# A nanobody against a helix-turn-helix regulator

The target is a helix-turn-helix transcriptional regulator from Alphaproteobacteria, possibly a single domain of it.

Target sequence: MDEIRAVEILAALGNEKRLQIFRLLVQAGHGGLNIGEIQLQLVIPPSTLAHHISALVKGGLVSQDKIGREIICKAKYETLENVFTFMMDQCCAGVLPLERLNA

The site centres on a helix bearing Gly36, Glu37, Gln39, Leu40 and Gln41 and the loop that follows, with Leu24, Gln27 and Arg69 nearby. The binder is a 120-residue nanobody that engages it through both framework and CDR loops.

Starting sequence: QVQLVETGGGLVQAGGSLRLSCAASGNIERIKSMGWFRQAPGKQRELVAAINPDGDHSYADSVKGRFTISRDNTKGSVYLQMNSLKPEDTAVYYCAADIRYRWRRRAIYWGRGTQVTVSS

The two are predicted to dock like this:
Amino acid sequence: MDEIRAVEILAALGNEKRLQIFRLLVQAGHGGLNIGEIQLQLVIPPSTLAHHISALVKGGLVSQDKIGREIICKAKYETLENVFTFMMDQCCAGVLPLERLNA
Amino acid sequence: QVQLVETGGGLVQAGGSLRLSCAASGNIERIKSMGWFRQAPGKQRELVAAINPDGDHSYADSVKGRFTISRDNTKGSVYLQMNSLKPEDTAVYYCAADIRYRWRRRAIYWGRGTQVTVSS
Repeated sequence: MDEIRAVEILAALGNEKRLQIFRLLVQAGHGGLNIGEIQLQLVIPPSTLAHHISALVKGGLVSQDKIGREIICKAKYETLENVFTFMMDQCCAGVLPLERLNA
Repeated sequence: QVQLVETGGGLVQAGGSLRLSCAASGNIERIKSMGWFRQAPGKQRELVAAINPDGDHSYADSVKGRFTISRDNTKGSVYLQMNSLKPEDTAVYYCAADIRYRWRRRAIYWGRGTQVTVSS
């Protein structure tokens, strides 16, 4: 994971509708949701949903799997976990608390 | 739990109209969005229309301008007025409800479906 890729992933989530879609798919879990189920739960126009799903797929945050005759959208929360791991690398190391008592 | 029962399906000539009704029972206060799906033989179940508690709605492109969705939040009912029906609208129509539980759990509940047949 490098900074450029992390920025790309975070930018894909930096939209109200895309965040709503991603969170819905996280709640759906391993089973995911098809397009109609997402449309039902978010009441979102088809072209708007298609556009946002495409951006999330490009950002590596959503996968689309063909299961039978359906295309199922699933959250790839490992992508987001990897971004947070990258950002939090060496958290709190080398930072000392300020002196609480006055000298 | 929520149970959904569809009524109003049947046989109609092309150009005709039908009104579908869906009555919810059980924990209807947990219902958020409601909608109608349809499934023709050999095809995937597809969304026809959806509506949220505030009255915002969306339609599949194939039915826009011909179908109208409405709901009664207090009864947990949703309706689909289908005008200018075409043979391509022939399908089993299912009522669906988005149910939200505590701990952010969600489920979609489905009715058993009602057949709509449009003859040419």

Numbering is sequential along each chain rather than by antibody convention. All structures and rankings here are computed predictions, and no affinity has been measured. Each variant is built on, and compared with, the incumbent, the best design so far.

## CDR3 and the surface facing Leu40

The first variant changes binder Arg102 to Thr and Trp103 to Arg, CDR3 residues with no lasting hold on the target. It ranks higher and becomes the incumbent. Neither new residue engages the target, but binder Arg104 no longer lies near target Arg23, so relief of charge repulsion may contribute.

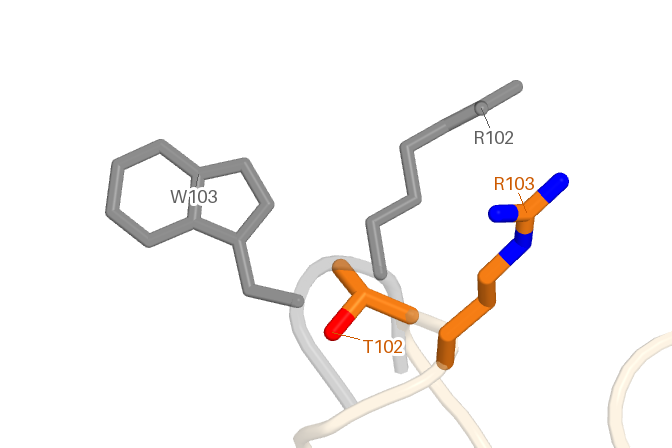
Arg102 to Thr and Trp103 to Arg, with the old binder overlaid on the new pose and no target residue in range; close-ups show old side chains gray, new ones orange and target residues blue. Here and below, any dashes link polar atoms that lie close in one sampled model; the text goes by what most predictions agree on, which may be fewer bonds.

Binder Ala50 rests against target Leu40 and Val43, while Arg103 stays clear of the target. Changing Ala50 to Pro and Arg103 to Tyr is predicted to destabilize the complex greatly. No reliable pose emerges; proline may distort the strand that supports this hydrophobic contact.

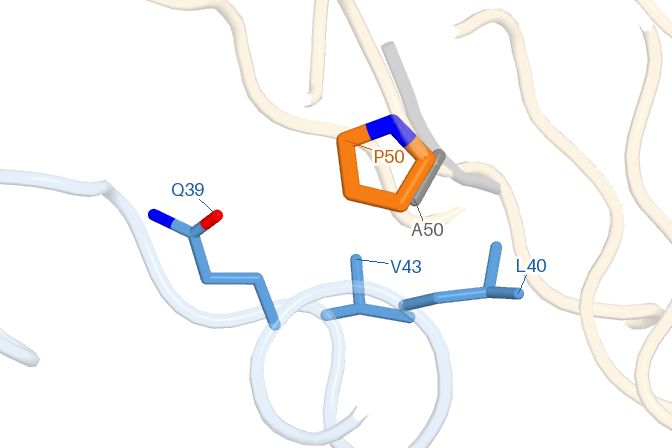
Ala50 to Pro, beside target Gln39, Leu40 and Val43.

Next, binder Gly35 goes to Val and Asp56 to Glu; the originals graze target Leu40 and Val43, respectively. The variant ranks far lower, and its placement is uncertain. A branched side chain may not fit where glycine leaves room for Leu40.

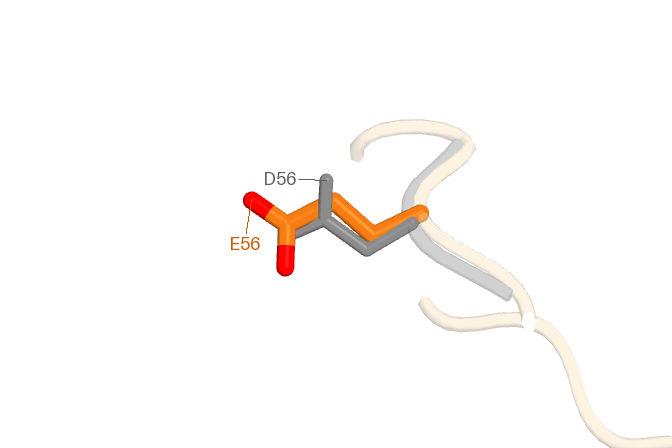
Asp56 to Glu, overlaid on the earlier pose, with no target residue in range.

Binder Met34 brushes target Leu40, and Asp98 lies against target Gln41. With Met34 to Ile and Asp98 to Tyr, the design ranks lower. Ile34 remains marginal, while Tyr98 meets both target residues and hydrogen-bonds to Gln41. However, binder Ser33 and Ala50 lose their packing with Leu40, and Gln44 with target Arg69. The ring may win its contacts by displacing others.

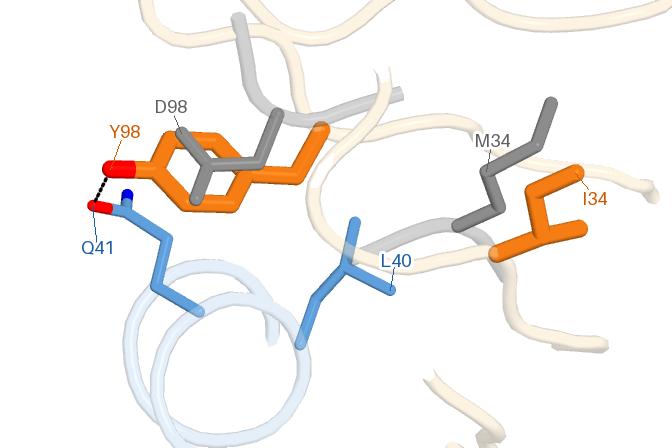
Met34 to Ile and Asp98 to Tyr, with target Leu40 and Gln41.

Another variant takes binder Ala96 to Val and Ile108 to His. Ala96 just reaches target Leu40, whereas Ile108 lies across Glu37, Leu40 and Gln41. A large destabilization is predicted, with no dependable pose. Polar histidine may cover Leu40 poorly, or valine may crowd it.

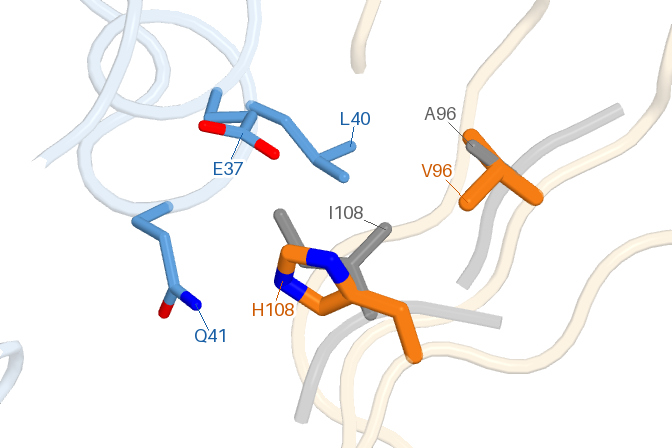
Ala96 to Val and Ile108 to His, near target Glu37, Leu40 and Gln41.

## Charged side chains in CDR3

Binder Arg100 to Thr replaces a residue that has no persistent target contact in this incumbent. The ranking is essentially unchanged, and the arginine stays. Threonine also makes no contact, and a backbone hydrogen bond from binder Gly42 to target Arg69 disappears at little apparent cost.

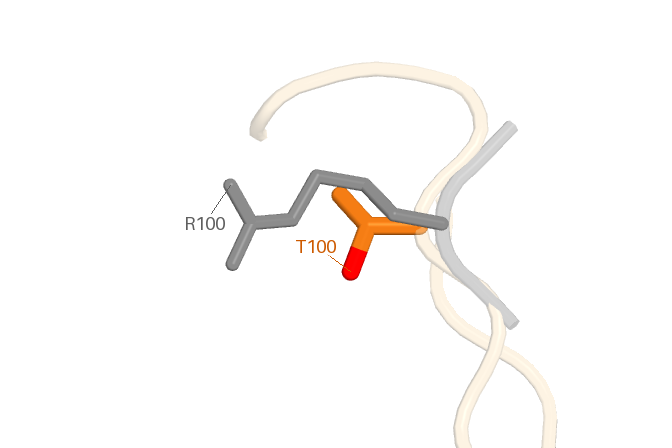
Arg100 to Thr, with no target residue near enough to draw.

Binder Asp98 to Arg and Arg106 to Lys alter two partners of target Gln41, the first lying against it and the second hydrogen-bonding to it. This pair ranks far lower and cannot be placed with confidence. A long cation at position 98 may be hard to accommodate in an already arginine-rich loop.

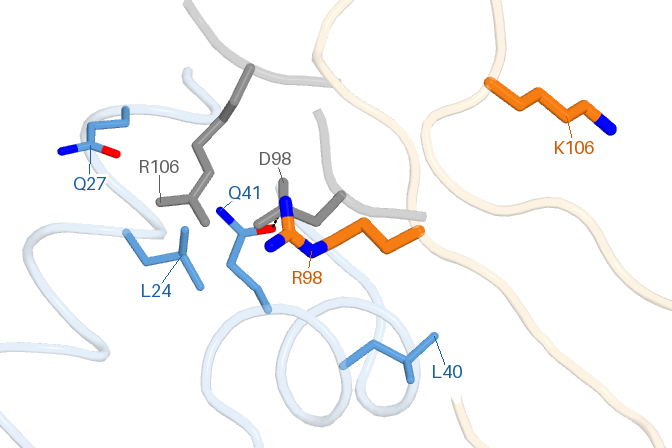
Asp98 to Arg and Arg106 to Lys, with target Leu24, Gln27, Leu40 and Gln41.

## Around Leu40 and Gln41

Binder Gly35 and Ala96 each touch target Leu40 lightly. Taking Gly35 to Leu and Ala96 to Gly is predicted to destabilize the complex severely. The pose is unresolved, but crowding at position 35 would fit both this result and the earlier one with valine.

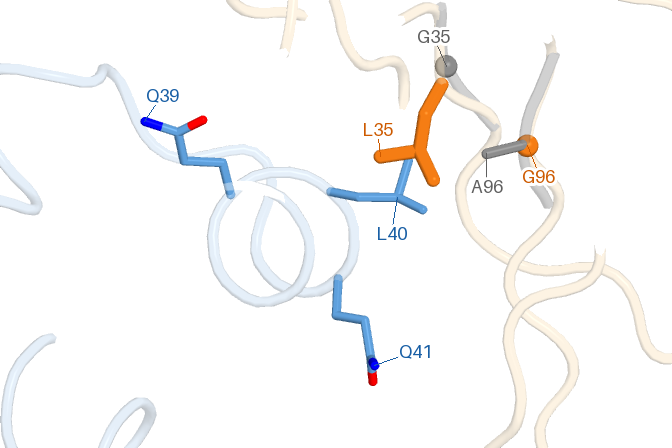
Gly35 to Leu and Ala96 to Gly, overlaid on the earlier pose beside target Gln39, Leu40 and Gln41.

Binder Ala50 to Gly removes the methyl group facing target Leu40 and Val43, and Tyr59 to Thr removes a ring that skims target Pro46. The ranking falls steeply, and no trustworthy pose remains. Lost hydrophobic packing is plausible, though either replacement could be responsible.

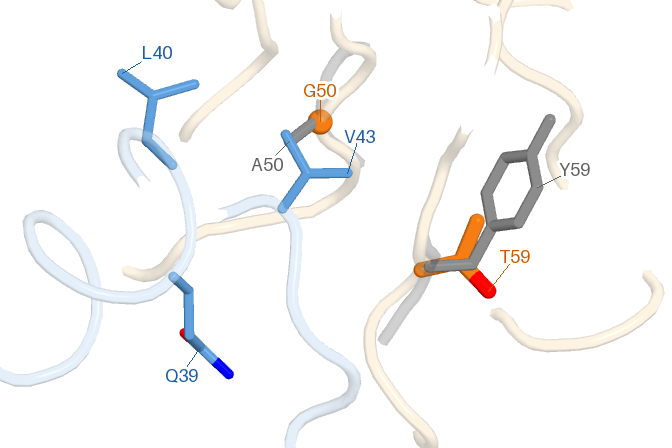
Ala50 to Gly and Tyr59 to Thr, with target Gln39, Leu40 and Val43.

Binder Arg106 to Asp reverses the charge of a hydrogen-bond partner of target Gln41. The variant ranks about level with the incumbent, which is retained. Asp106 is disengaged, while binder Arg105 now meets target Leu33. The bond thus seems dispensable, which casts suspicion on Arg98 in the earlier pair.

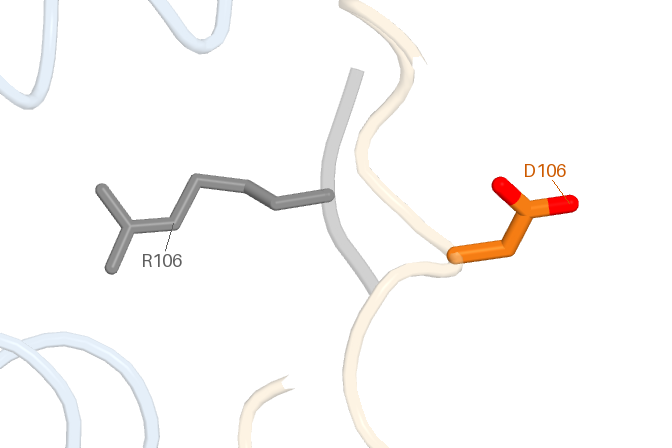
Arg106 to Asp, with the old binder overlaid on the new pose and no target residue in range.

Binder Ser33 sits against target Leu40 and hydrogen-bonds to its backbone; Ala96 only brushes that leucine. Ser33 to Asn with Ala96 to Val ranks far lower. There is no convincing pose to inspect, but both side chains grow, perhaps beyond the space available.

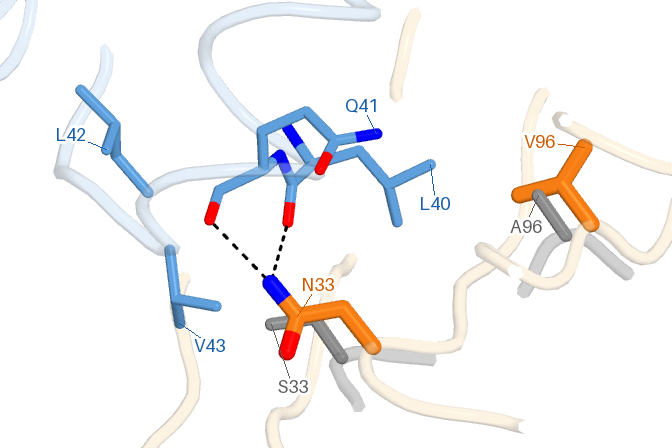
Ser33 to Asn and Ala96 to Val, near target Leu40, Gln41, Leu42 and Val43.

## CDR2 and the Val43 loop

Binder Ala50, against target Leu40 and Val43, changes to Ser, and Asn52, at the edge of Val43, changes to His. The pair is predicted to destabilize the complex. Its pose is doubtful, but a hydroxyl may suit these nonpolar neighbours less well than alanine's bare methyl.

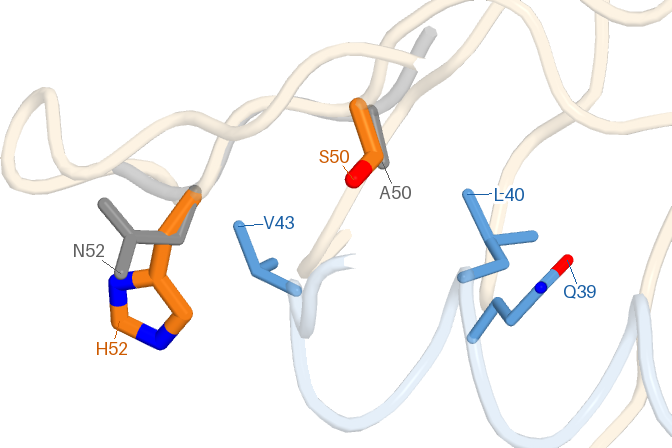
Ala50 to Ser and Asn52 to His, with target Gln39, Leu40 and Val43.

Binder Ser58 lies against target Val43 and Pro45. Ser58 to Ala ranks higher and is carried forward. Alanine keeps those neighbours and adds target Ile44, although the bond from binder Gly42 to target Arg69 is lost. Removing the hydroxyl probably lets this position settle closer to a hydrophobic loop.

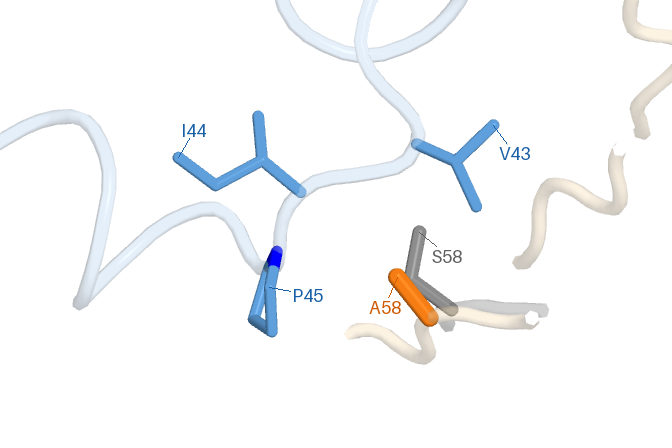
Ser58 to Ala, against target Val43, Ile44 and Pro45.

Binder Ala58 to Leu enlarges that contact residue beside target Val43, Ile44 and Pro45, while Gly35 to Leu adds bulk at the fringe of Leu40. The predicted destabilization is large, and the binder finds no well-defined placement. Because Leu35 also appeared in an earlier low-ranking variant, the tolerance of position 58 remains open.

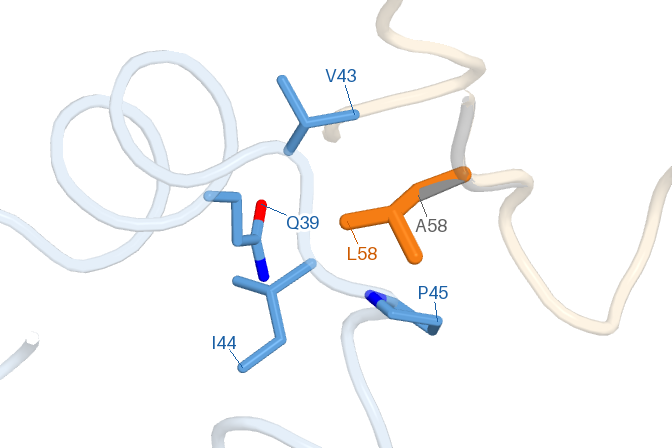
Ala58 to Leu, overlaid on the earlier pose beside target Gln39, Val43, Ile44 and Pro45.

## CDR1 and its neighbouring loops

Binder Ser33 to Gly removes the side chain that meets target Leu40 and bonds to its backbone. On its own, this replacement ranks far lower. Glycine retains only a glancing contact, so the lost bond and packing, or added flexibility, probably explain the drop.

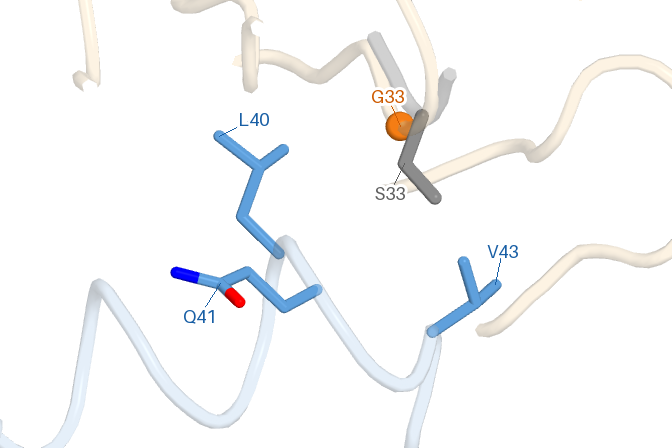
Ser33 to Gly, with target Leu40, Gln41 and Val43.

Binder Met34 to Ala and Asn52 to Ile change residues in slight contact with target Leu40 and Val43, respectively. A much lower ranking follows. Ala34 stays peripheral, Ile52 now presses against Val43 and binder Ile108 gains target Gln41, but Ser33 loses its packing with Leu40. Methionine may support CDR1 from within the fold.

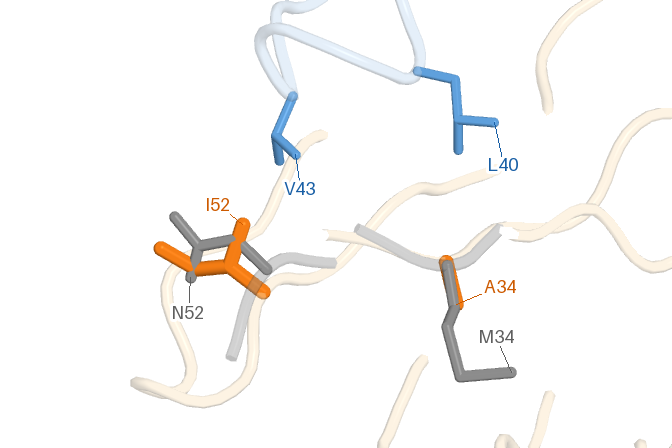
Met34 to Ala and Asn52 to Ile, with target Leu40 and Val43.

Binder Ile31 to Glu and Ile99 to Ala replace residues that form no regular target contact. Together they are predicted to stabilize the complex, and both are kept. Neither engages the target, yet binder Asp98 and Arg100 now hydrogen-bond to target Gln41, and Arg100 also reaches target Leu24. Ser33 and Asp98 let go of Leu40. The loops appear to rearrange, with new CDR3 contacts perhaps compensating for those lost.

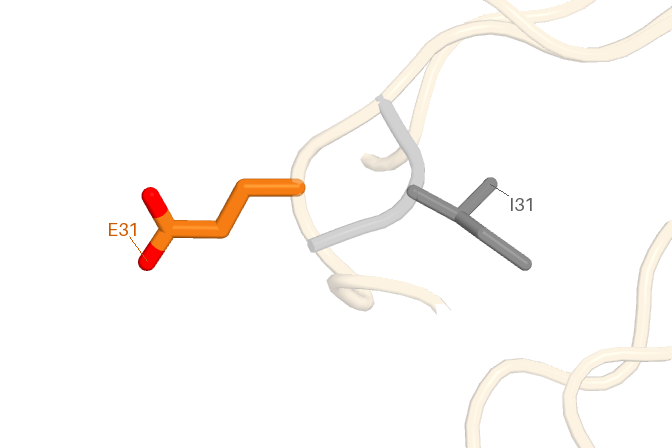
Ile31 to Glu, with the old binder overlaid on the new pose and no target residue in range.

## The assembled interface

This last incumbent is the best design overall, carrying Glu31, Ala58, Ala99, Thr102 and Arg103. It ranks far above the start, although its predicted interface is only moderately confident.

Final sequence: QVQLVETGGGLVQAGGSLRLSCAASGNIEREKSMGWFRQAPGKQRELVAAINPDGDHAYADSVKGRFTISRDNTKGSVYLQMNSLKPEDTAVYYCAADARYTRRRRAIYWGRGTQVTVSS

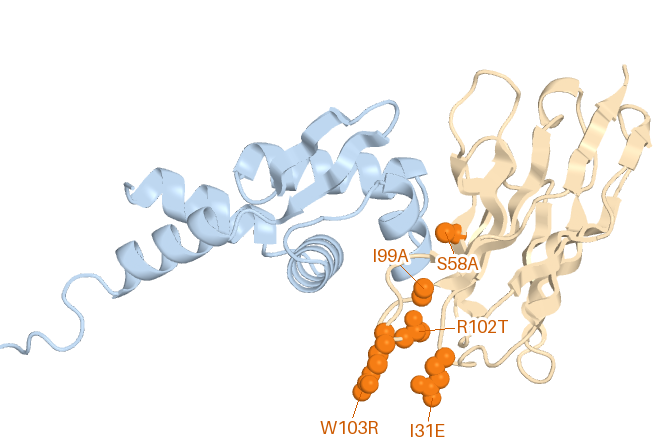
The final complex, with the target pale blue, the binder pale orange and side chains that differ from the start as orange spheres.

The predictions favor a close, nonpolar fit around target Leu40, supplied by binder Phe37, Ala50 and Ile108, with Leu47 against target Gln39 and Pro46. The target loop from Val43 to Pro45 prefers alanine to serine at binder position 58.

Polar partners complete the modelled interface. Binder Asp98, Arg100 and the backbone of Ala107 hydrogen-bond to target Gln41. Binder Tyr101 bonds to target Gln27, Asp61 to Ser47, and Gln44 to the backbone of Arg69. Many of these positions were never varied, so their side chains are supported by the model alone.

The rankings argue against bulk at binder positions 35 and 98 and against replacing Met34, Ala50 or Ala96, though all that evidence comes from paired replacements. Glycine at position 33 is disfavored in isolation, even though Ser33's contacts later vanish. Above all, the predictions favor small side chains beside Leu40 and Val43 and a CDR3 that presents hydrogen-bonding groups to Gln41.